Mutating a minibinder against a bacterial intermediate-associated protein 30 domain

A methionine in a helical stretch stands out at this site, beside strands and loops rich in arginine. The target is an NADH:ubiquinone oxidoreductase intermediate-associated protein 30 domain-containing protein from Gammaproteobacteria. All structures and binding effects here come from prediction, with nothing measured at the bench.

Target: MVNVATVFTSLIINQLALGLVSAPHFSNNVSPNMTKINISNDNWRITNDDVMGGLSQGNVQSRTSAIIFSGNLSTKNNGGFSSVFMPLNDLPQSLSTIAITVTGDGNSYQLRFRRYYQGNLISYKLPFQSIANQTTNHQFELTQAQATFRGRTITNAPPLTSESIVSIGLLIRSEKATEYSITLHNISLGE

Starting binder, 63 residues: DDDDEVVTADEFQDFLENLFFEFPGPPGMSSAERLREILKNPENAREFRRMAERYGGRRRFRF

In silico complex, binder last:
């Protein structure tokens, strides 16, 4: 039988040139309503409080299907934090939720994001509680993330959207010496 | 806000992570090495020192 796809392609072009908005039937274009983020890579970067004279030691270890964010926090020299981030780009539009799967240690963590807006890099945070030696799922609306700029909470920031995210990460902070380990198994964006 | 406003640990953490976002560096580069590269820009150095001086609470600066 003749190549029908070639004929339809020509008709679409001619209809668009004449200002007709009707395209040939291609309903159900593959538009991801859920995106799994590849987390098993070497783009994760640790930031410790040692840059300010603190003594915390955080580490990230990549596994086949996960990362392990672990270390110890020291509050000496006004320290007490460690974080791990990776860059993201080209996330699909219109995904409003984020879900993570972790095996935790009972500490509280923050899921963190960054986006550009009007030439500025804005941070967003979502705290969550882990459970020792349990794999748990945590789901959030992206619009629930609290925005900060230049270290201050702001209320006039744009809502976080899936396509705007340029980095994602985990942060732990404590006001007491703390050993920690959390395994991140999955990050997914969804409707 | 004036120059003496206290910066919380969360606020300083957020500032540092934004500062470091621009310099991911190769795998295995330390935070200290990344900061050294970042602070070669004088504006970054000034902003970092300003935030660092305000971190730690007002109790340490009540004279």
């Amino acid at each position: 039988m003749v190549n029908v796809a070639t004929v339809f392609t020509s008709l679409i072009i001619n209809q668009l040139a004449l200002g007709l908005v009707s395209a040939p039937h291609f309903s159900n274009n593959v538009s991801p309503n859920m995106t799994k983020i590849n987390i098993s890579n070497d783009n994760w970067r640790i930031t410790n409080d040692d840059v300010m004279g603190g003594l915390s030691q955080g580490n990230v270890q990549s596994r086949t299907s996960a990362i392990i964010f672990s270390g110890n926090l020291s509050t000496k020299n006004n320290g007490g934090f460690s974080s791990v981030f990776m860059p993201l780009n080209d996330l699909p539009q219109s995904l409003s939720t984020i879900a993570i799967t972790v095996t935790g240690d009972g500490n509280s963590y923050q899921l963190r994001f960054r986006r550009y807006y009007q030439g500025n890099l804005i941070s967003y945070k979502l705290p969550f509680q882990s459970i020792a030696n349990q794999t748990t799922n945590h789901q959030f609306e992206l619009t629930q993330a609290q925005a900060t700029f230049r270290g201050r909470t702001i209320t006039n920031a744009p809502p976080l959207t899936s396509e705007s995210i340029v980095s994602i990460g985990l942060l732990i902070r404590s006001e007491k010496a703390t050993e920690y380990s959390i395994t991140l198994h999955n990050i997914s964006l969804g409707e | 806000d004036d120059d003496d406003e206290v910066v919380t640990a969360d606020e300083f953490q957020d500032f540092l992570e934004n500062l470091f976002f621009e310099f991911p560096g190769p795998p295995g580069m330390s935070s200290a090495e990344r900061l050294r590269e970042i602070l070669k820009n004088p504006e970054n150095a000034r902003e970092f020192r300003r935030m660092a001086e305000r971190y730690g609470g007002r109790r340490r600066f009540r004279f």

Each mutant is built on and compared with the reference, meaning the best design so far. Mutated residues belong to the binder, and the partners they contact belong to the target.

1. The first mutant combines D1S and F12Y. D1, at the chain's tip, has no lasting contact, while F12 in helix 1 rests against M52. Predicted recognition of the target is intact, and the starting design stays the reference. S1 remains free and Y12 still meets M52, so the extra hydroxyl seems tolerated.

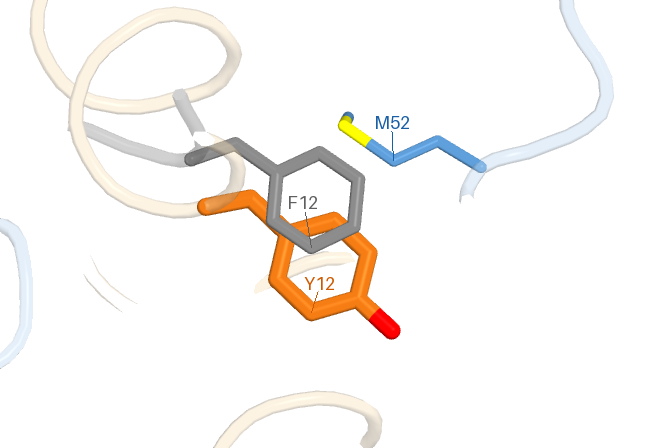
F12Y beside the target's M52, with the old side chain gray, the new one orange and target residues blue. Each close-up shows one of several predicted models, with close polar atoms joined by dashes; the text counts only contacts that most of the models share.

2. Next come D10Y and Y55R. D10 in helix 1 forms a salt bridge with R173, and the loop residue Y55 touches M52 and N78, hydrogen bonding to the latter's backbone. The computed verdict is neutral for binding, so neither is kept. Y10 lies against G151 and R173, and R55 retains only M52. An aromatic ring can stack on arginine, which may offset the lost salt bridge.

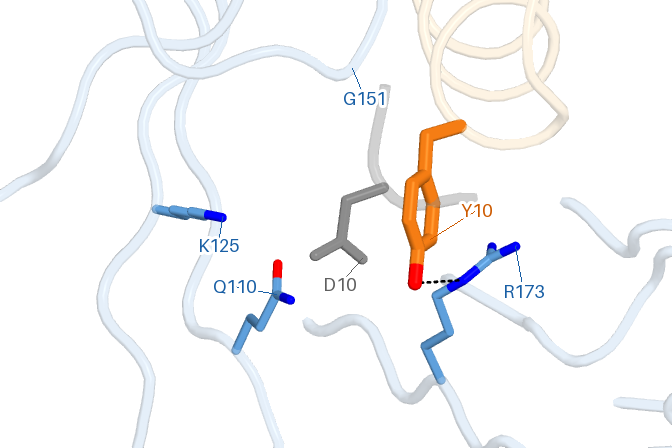
D10Y with the target's Q110, K125, G151 and R173.

3. This mutant carries D10L, F12Y and R34E. D10 pairs with R173, F12 contacts M52, and R34 in helix 2 hydrogen bonds to the I46 backbone. Predicted affinity decreases, and all are dropped. No reliable bound arrangement emerges, leaving no contacts to explain why. Since F12Y was tolerated earlier, suspicion falls on the other two.

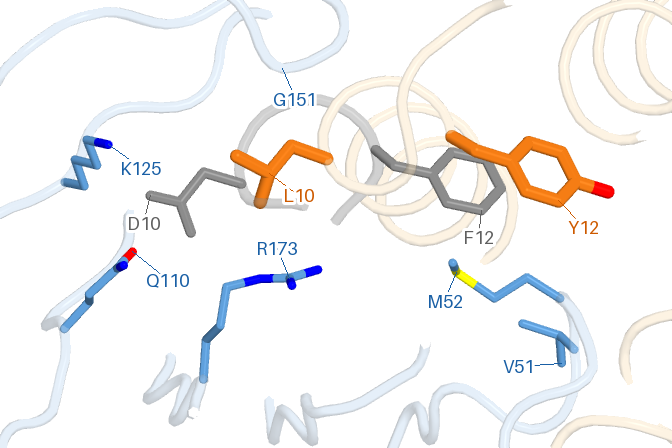
D10L and F12Y with the target's V51, M52, G151 and R173.

4. Now take E5D, D14Y and G25N. In the loops, E5 pairs with R152 and G25's backbone bonds to R45. D14 in helix 1 has a salt bridge to R112 and hydrogen bonds to S123, T148 and the G151 backbone. The set is expected to weaken the complex and is discarded. The binder cannot be placed with confidence. A bulky, uncharged tyrosine plausibly disrupts D14's polar network, though nothing isolates it.

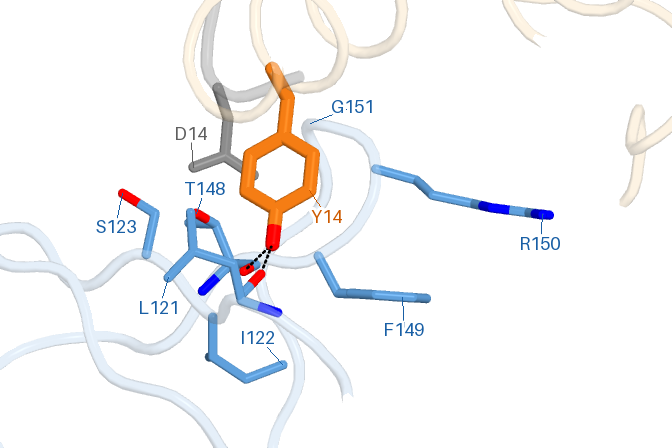
D14Y with the target's S123, T148, R150 and G151.

5. D1W changes the free tip, and S31T changes a helix 2 serine bonded to the backbones of I46 and N48. The prediction calls binding flat, so the reference stands. W1 merely grazes R152, and T31 gives up those bonds to lean on V51, perhaps an even exchange of polar for nonpolar contact.

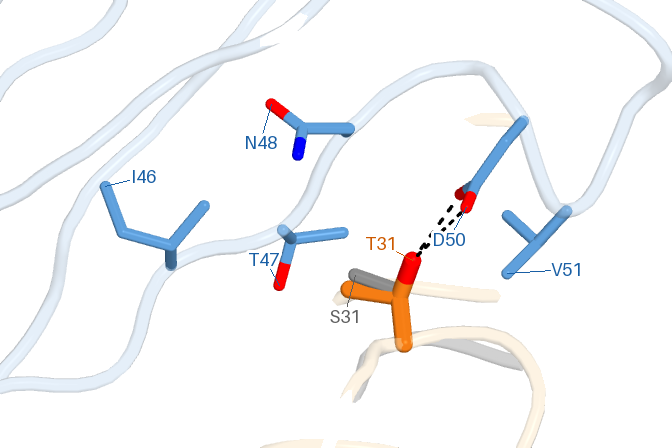
S31T with the target's I46, N48 and V51.

6. F12M and L16I both sit in helix 1, where F12 touches M52 and L16 touches V51 and M52. Adding them should make binding tighter, according to the model, and this mutant becomes the reference. M12 and I16 keep the same partners, so the contacts alone don't explain the gain. Flexible methionine and branched isoleucine may together fit this greasy patch more snugly.

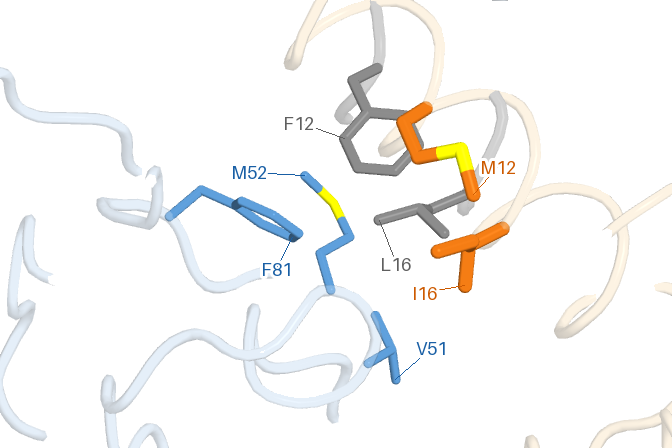
L16I and F12M with the target's V51, M52 and F81.

7. I16E and Y55R alter the isoleucine against V51 and M52 and the tyrosine now touching just M52. Predicted recognition is poorer, and neither goes forward. R55 bonds to the backbones of M52 and N77. E16 also bonds to M52's backbone, but puts a negative charge among V51, M52 and F81, close to the acidic D50. That is the likelier problem, as Y55R was tolerated in mutant 2.

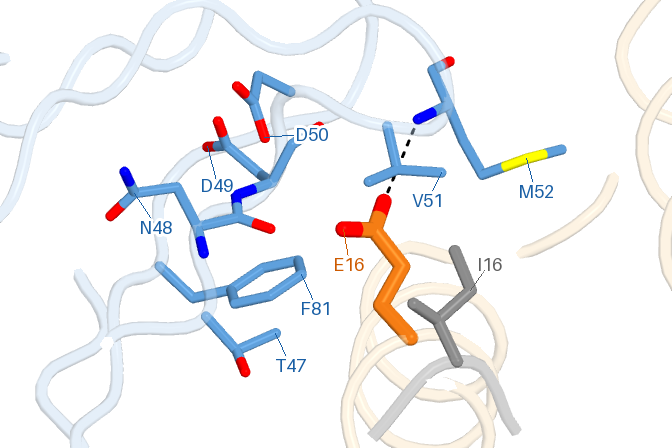
I16E with the target's D50, V51, M52 and F81.

8. Here the mutations are E22R and Y55H. In the reference, E22 of helix 1 hydrogen bonds to Y116 and touches L121, while Y55 meets M52. The pair is computed to destabilize binding and is set aside. R22 only brushes Y116, H55 has no persistent partner, and the binder's I16 loses M52. Either mutation could be responsible.

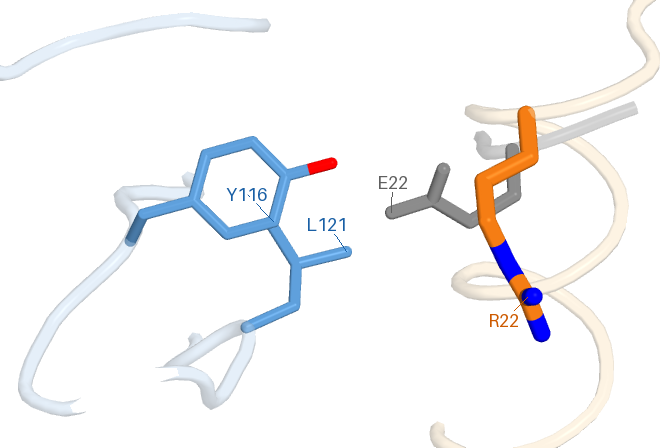
E22R with the target's Y116 and L121.

9. D10K and R34K replace the aspartate paired with R173 and the arginine that lies against R45 and bonds to the I46 backbone. Modelled affinity falls sharply, leaving the reference unchanged. K10 sits against R173, and K34 hardly reaches I46. Since uncharged tyrosine was tolerated at position 10, repulsion may matter more than the missing salt bridge, with the lost backbone bond possibly contributing.

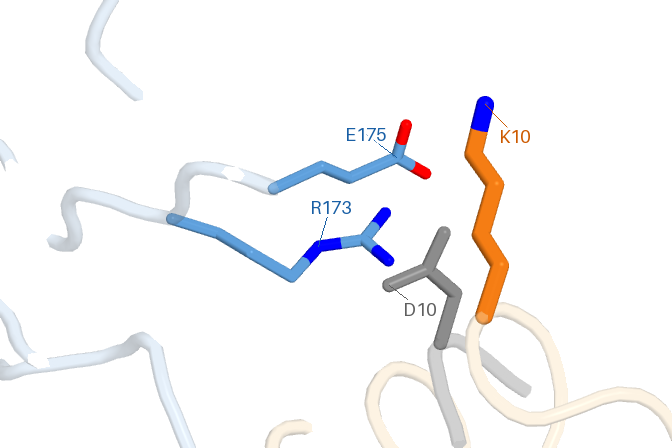
D10K with the target's R173 and E175, the old binder overlaid on the new pose.

10. E17D and F21Q fall in helix 1. E17 touches T47, bonds to S83 and pairs with R114, while F21 nestles among Y116, L121, V166 and S167. They are expected to weaken the complex and are not retained. D17 keeps the salt bridge but loses T47 and S83. Q21 bonds to Y116 and touches L121, but leaves V166 and S167. Both replacements probably lack the reach or bulk to fill their sites.

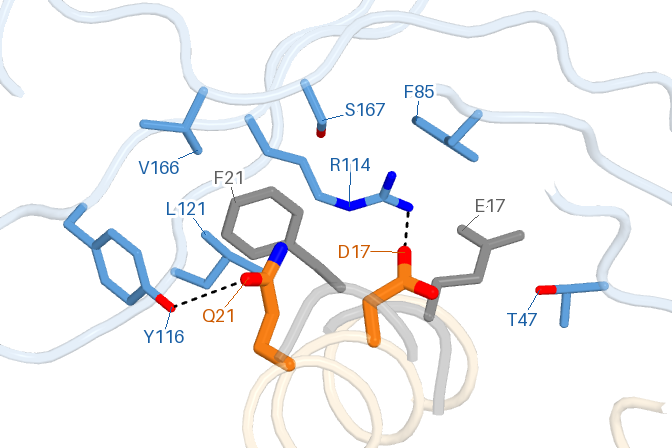
E17D and F21Q with the target's T47, R114, Y116, L121, V166 and S167.

11. This mutant has E17A, F20L and A32Y. E17 engages T47, S83 and R114, F20 in helix 1 covers T47 and V51, and A32 in helix 2 skims D50 and V51. Predicted binding is down, so the reference holds. A17 scarcely meets R114, L20 loses V51, and Y32 adds no real contact. Trimming positions 17 and 20 likely costs both polar bonds and hydrophobic cover.

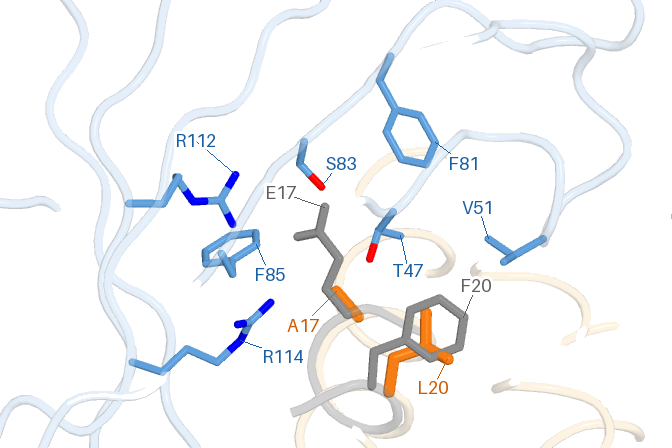
E17A and F20L with the target's T47, V51, S83 and R114.

12. A9F, G25T and S31N arrive together. A9 in helix 1 just grazes M52, and G25's backbone bonds to R45. S31 now touches T47 and bonds to D50 and the N48 backbone. Modelled binding comes out tighter, making this the reference. F9 spreads across M52, G79, G80, F81 and R173, T25 keeps the R45 bond, and N31 bonds to the I46 backbone. Filling the space beside M52 is an appealing explanation, but credit cannot be separated.

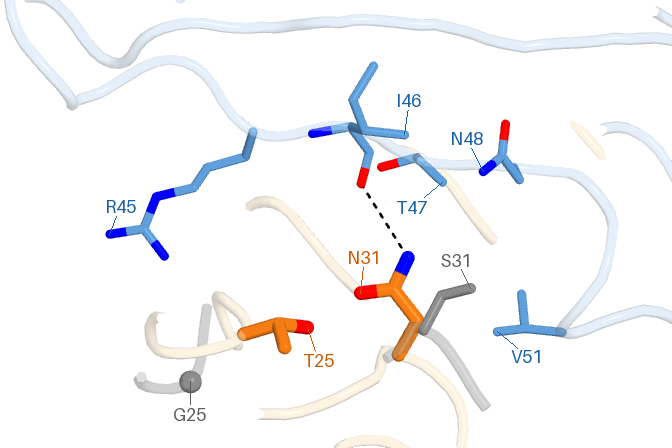
S31N and G25T with the target's R45, I46, T47 and N48, the old binder overlaid on the new pose.

13. D14E comes with R60A. D14 pairs with R112 and bonds to S123 and the backbones of R150 and G151, while R60 in the tail has no stable partner. Predicted recognition is better, and both join the reference. E14 keeps the salt bridge and backbone bonds while trading S123 for T148, and A60 stays free. The longer acid may suit this network, though removing a positive charge could also help against an arginine-rich site.

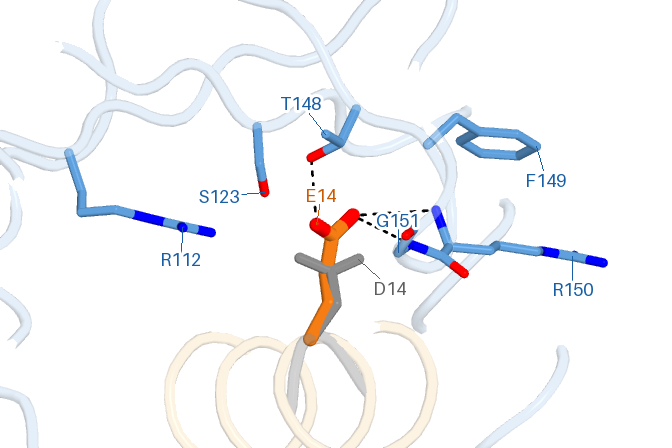
D14E with the target's R112, S123, T148, R150 and G151.

14. Q13R and F63L change a helix 1 glutamine, which touches F81 and L171 and bonds to R173, and the uninvolved terminal residue. The computed effect on binding is neutral, and neither is adopted. L63 remains free. R13 keeps F81 and L171 but loses the hydrogen bond and approaches the like-charged R112. Its long hydrocarbon stem may preserve enough packing to compensate.

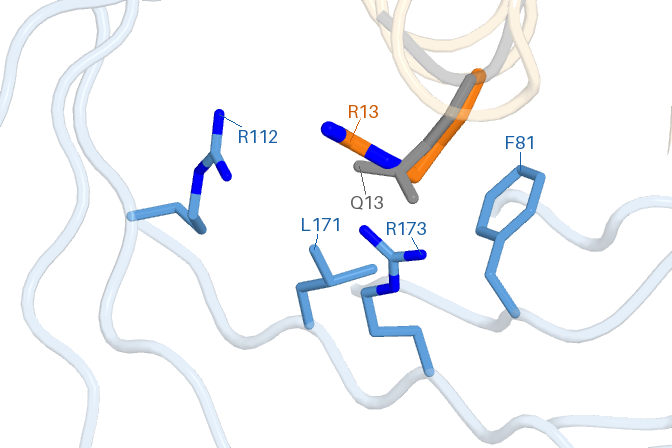
Q13R with the target's F81, R112, L171 and R173.

15. E11D and F15M are both in helix 1. E11 contacts G151 and pairs with R152, whereas F15 has no regular target partner. Predicted affinity drops steeply, so both are rejected. The binder shifts: D11 touches only R150, M15 brushes V7 and F8, and the binder's E14 loses its R112 salt bridge. The shorter acid may fail to reach R152, or F15 may have been supporting the binder's own fold.

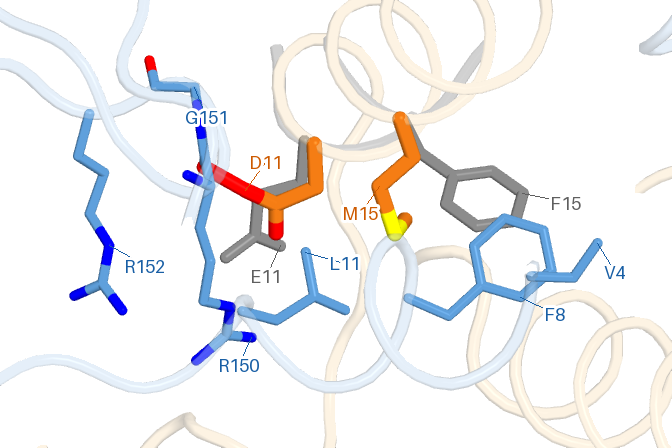
E11D and F15M with the target's F8, R150, G151 and R152.

The best design is mutant 13, carrying A9F, F12M, D14E, L16I, G25T, S31N and R60A. It is predicted to bind far better than the start, with a confidently modelled interface.

Final binder: DDDDEVVTFDEMQEFIENLFFEFPTPPGMSNAERLREILKNPENAREFRRMAERYGGRRAFRF

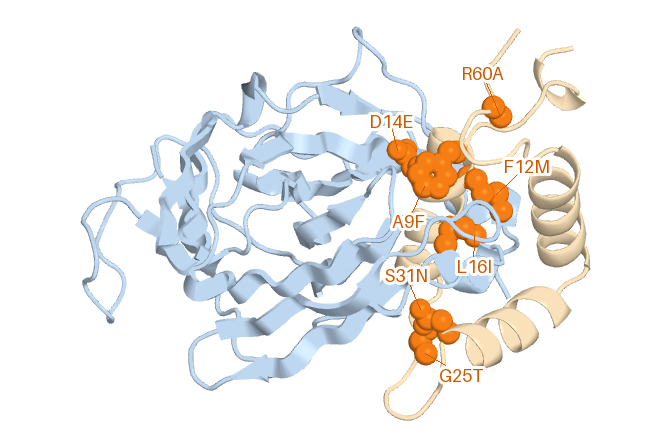
The final complex, with the target pale blue, the binder pale orange and side chains that differ from the start as orange spheres.

For this target, the predictions favor a binder whose first helix carries most of the interface. It wants hydrophobic side chains at F9, M12, I16 and F20 around the target's V51, M52 and F81, and an aromatic F21 against Y116, L121 and V166. Acids belong at binder positions 10, 11 and 14, facing R173, R152 and R112, although tyrosine is tolerated at 10. Glutamates at 17 and 22 reach the target's S83 and Y116, with the binder's N31 and Y55 adding peripheral contacts.

Going by mutants that combine several changes, the predictions argue against positive charge at 10, an acid at 16, tyrosine at 14, shorter side chains at 11 and 17, and a polar residue at 21. Keeping F15 and R34 is also prudent, since every mutant replacing either is predicted to bind less well.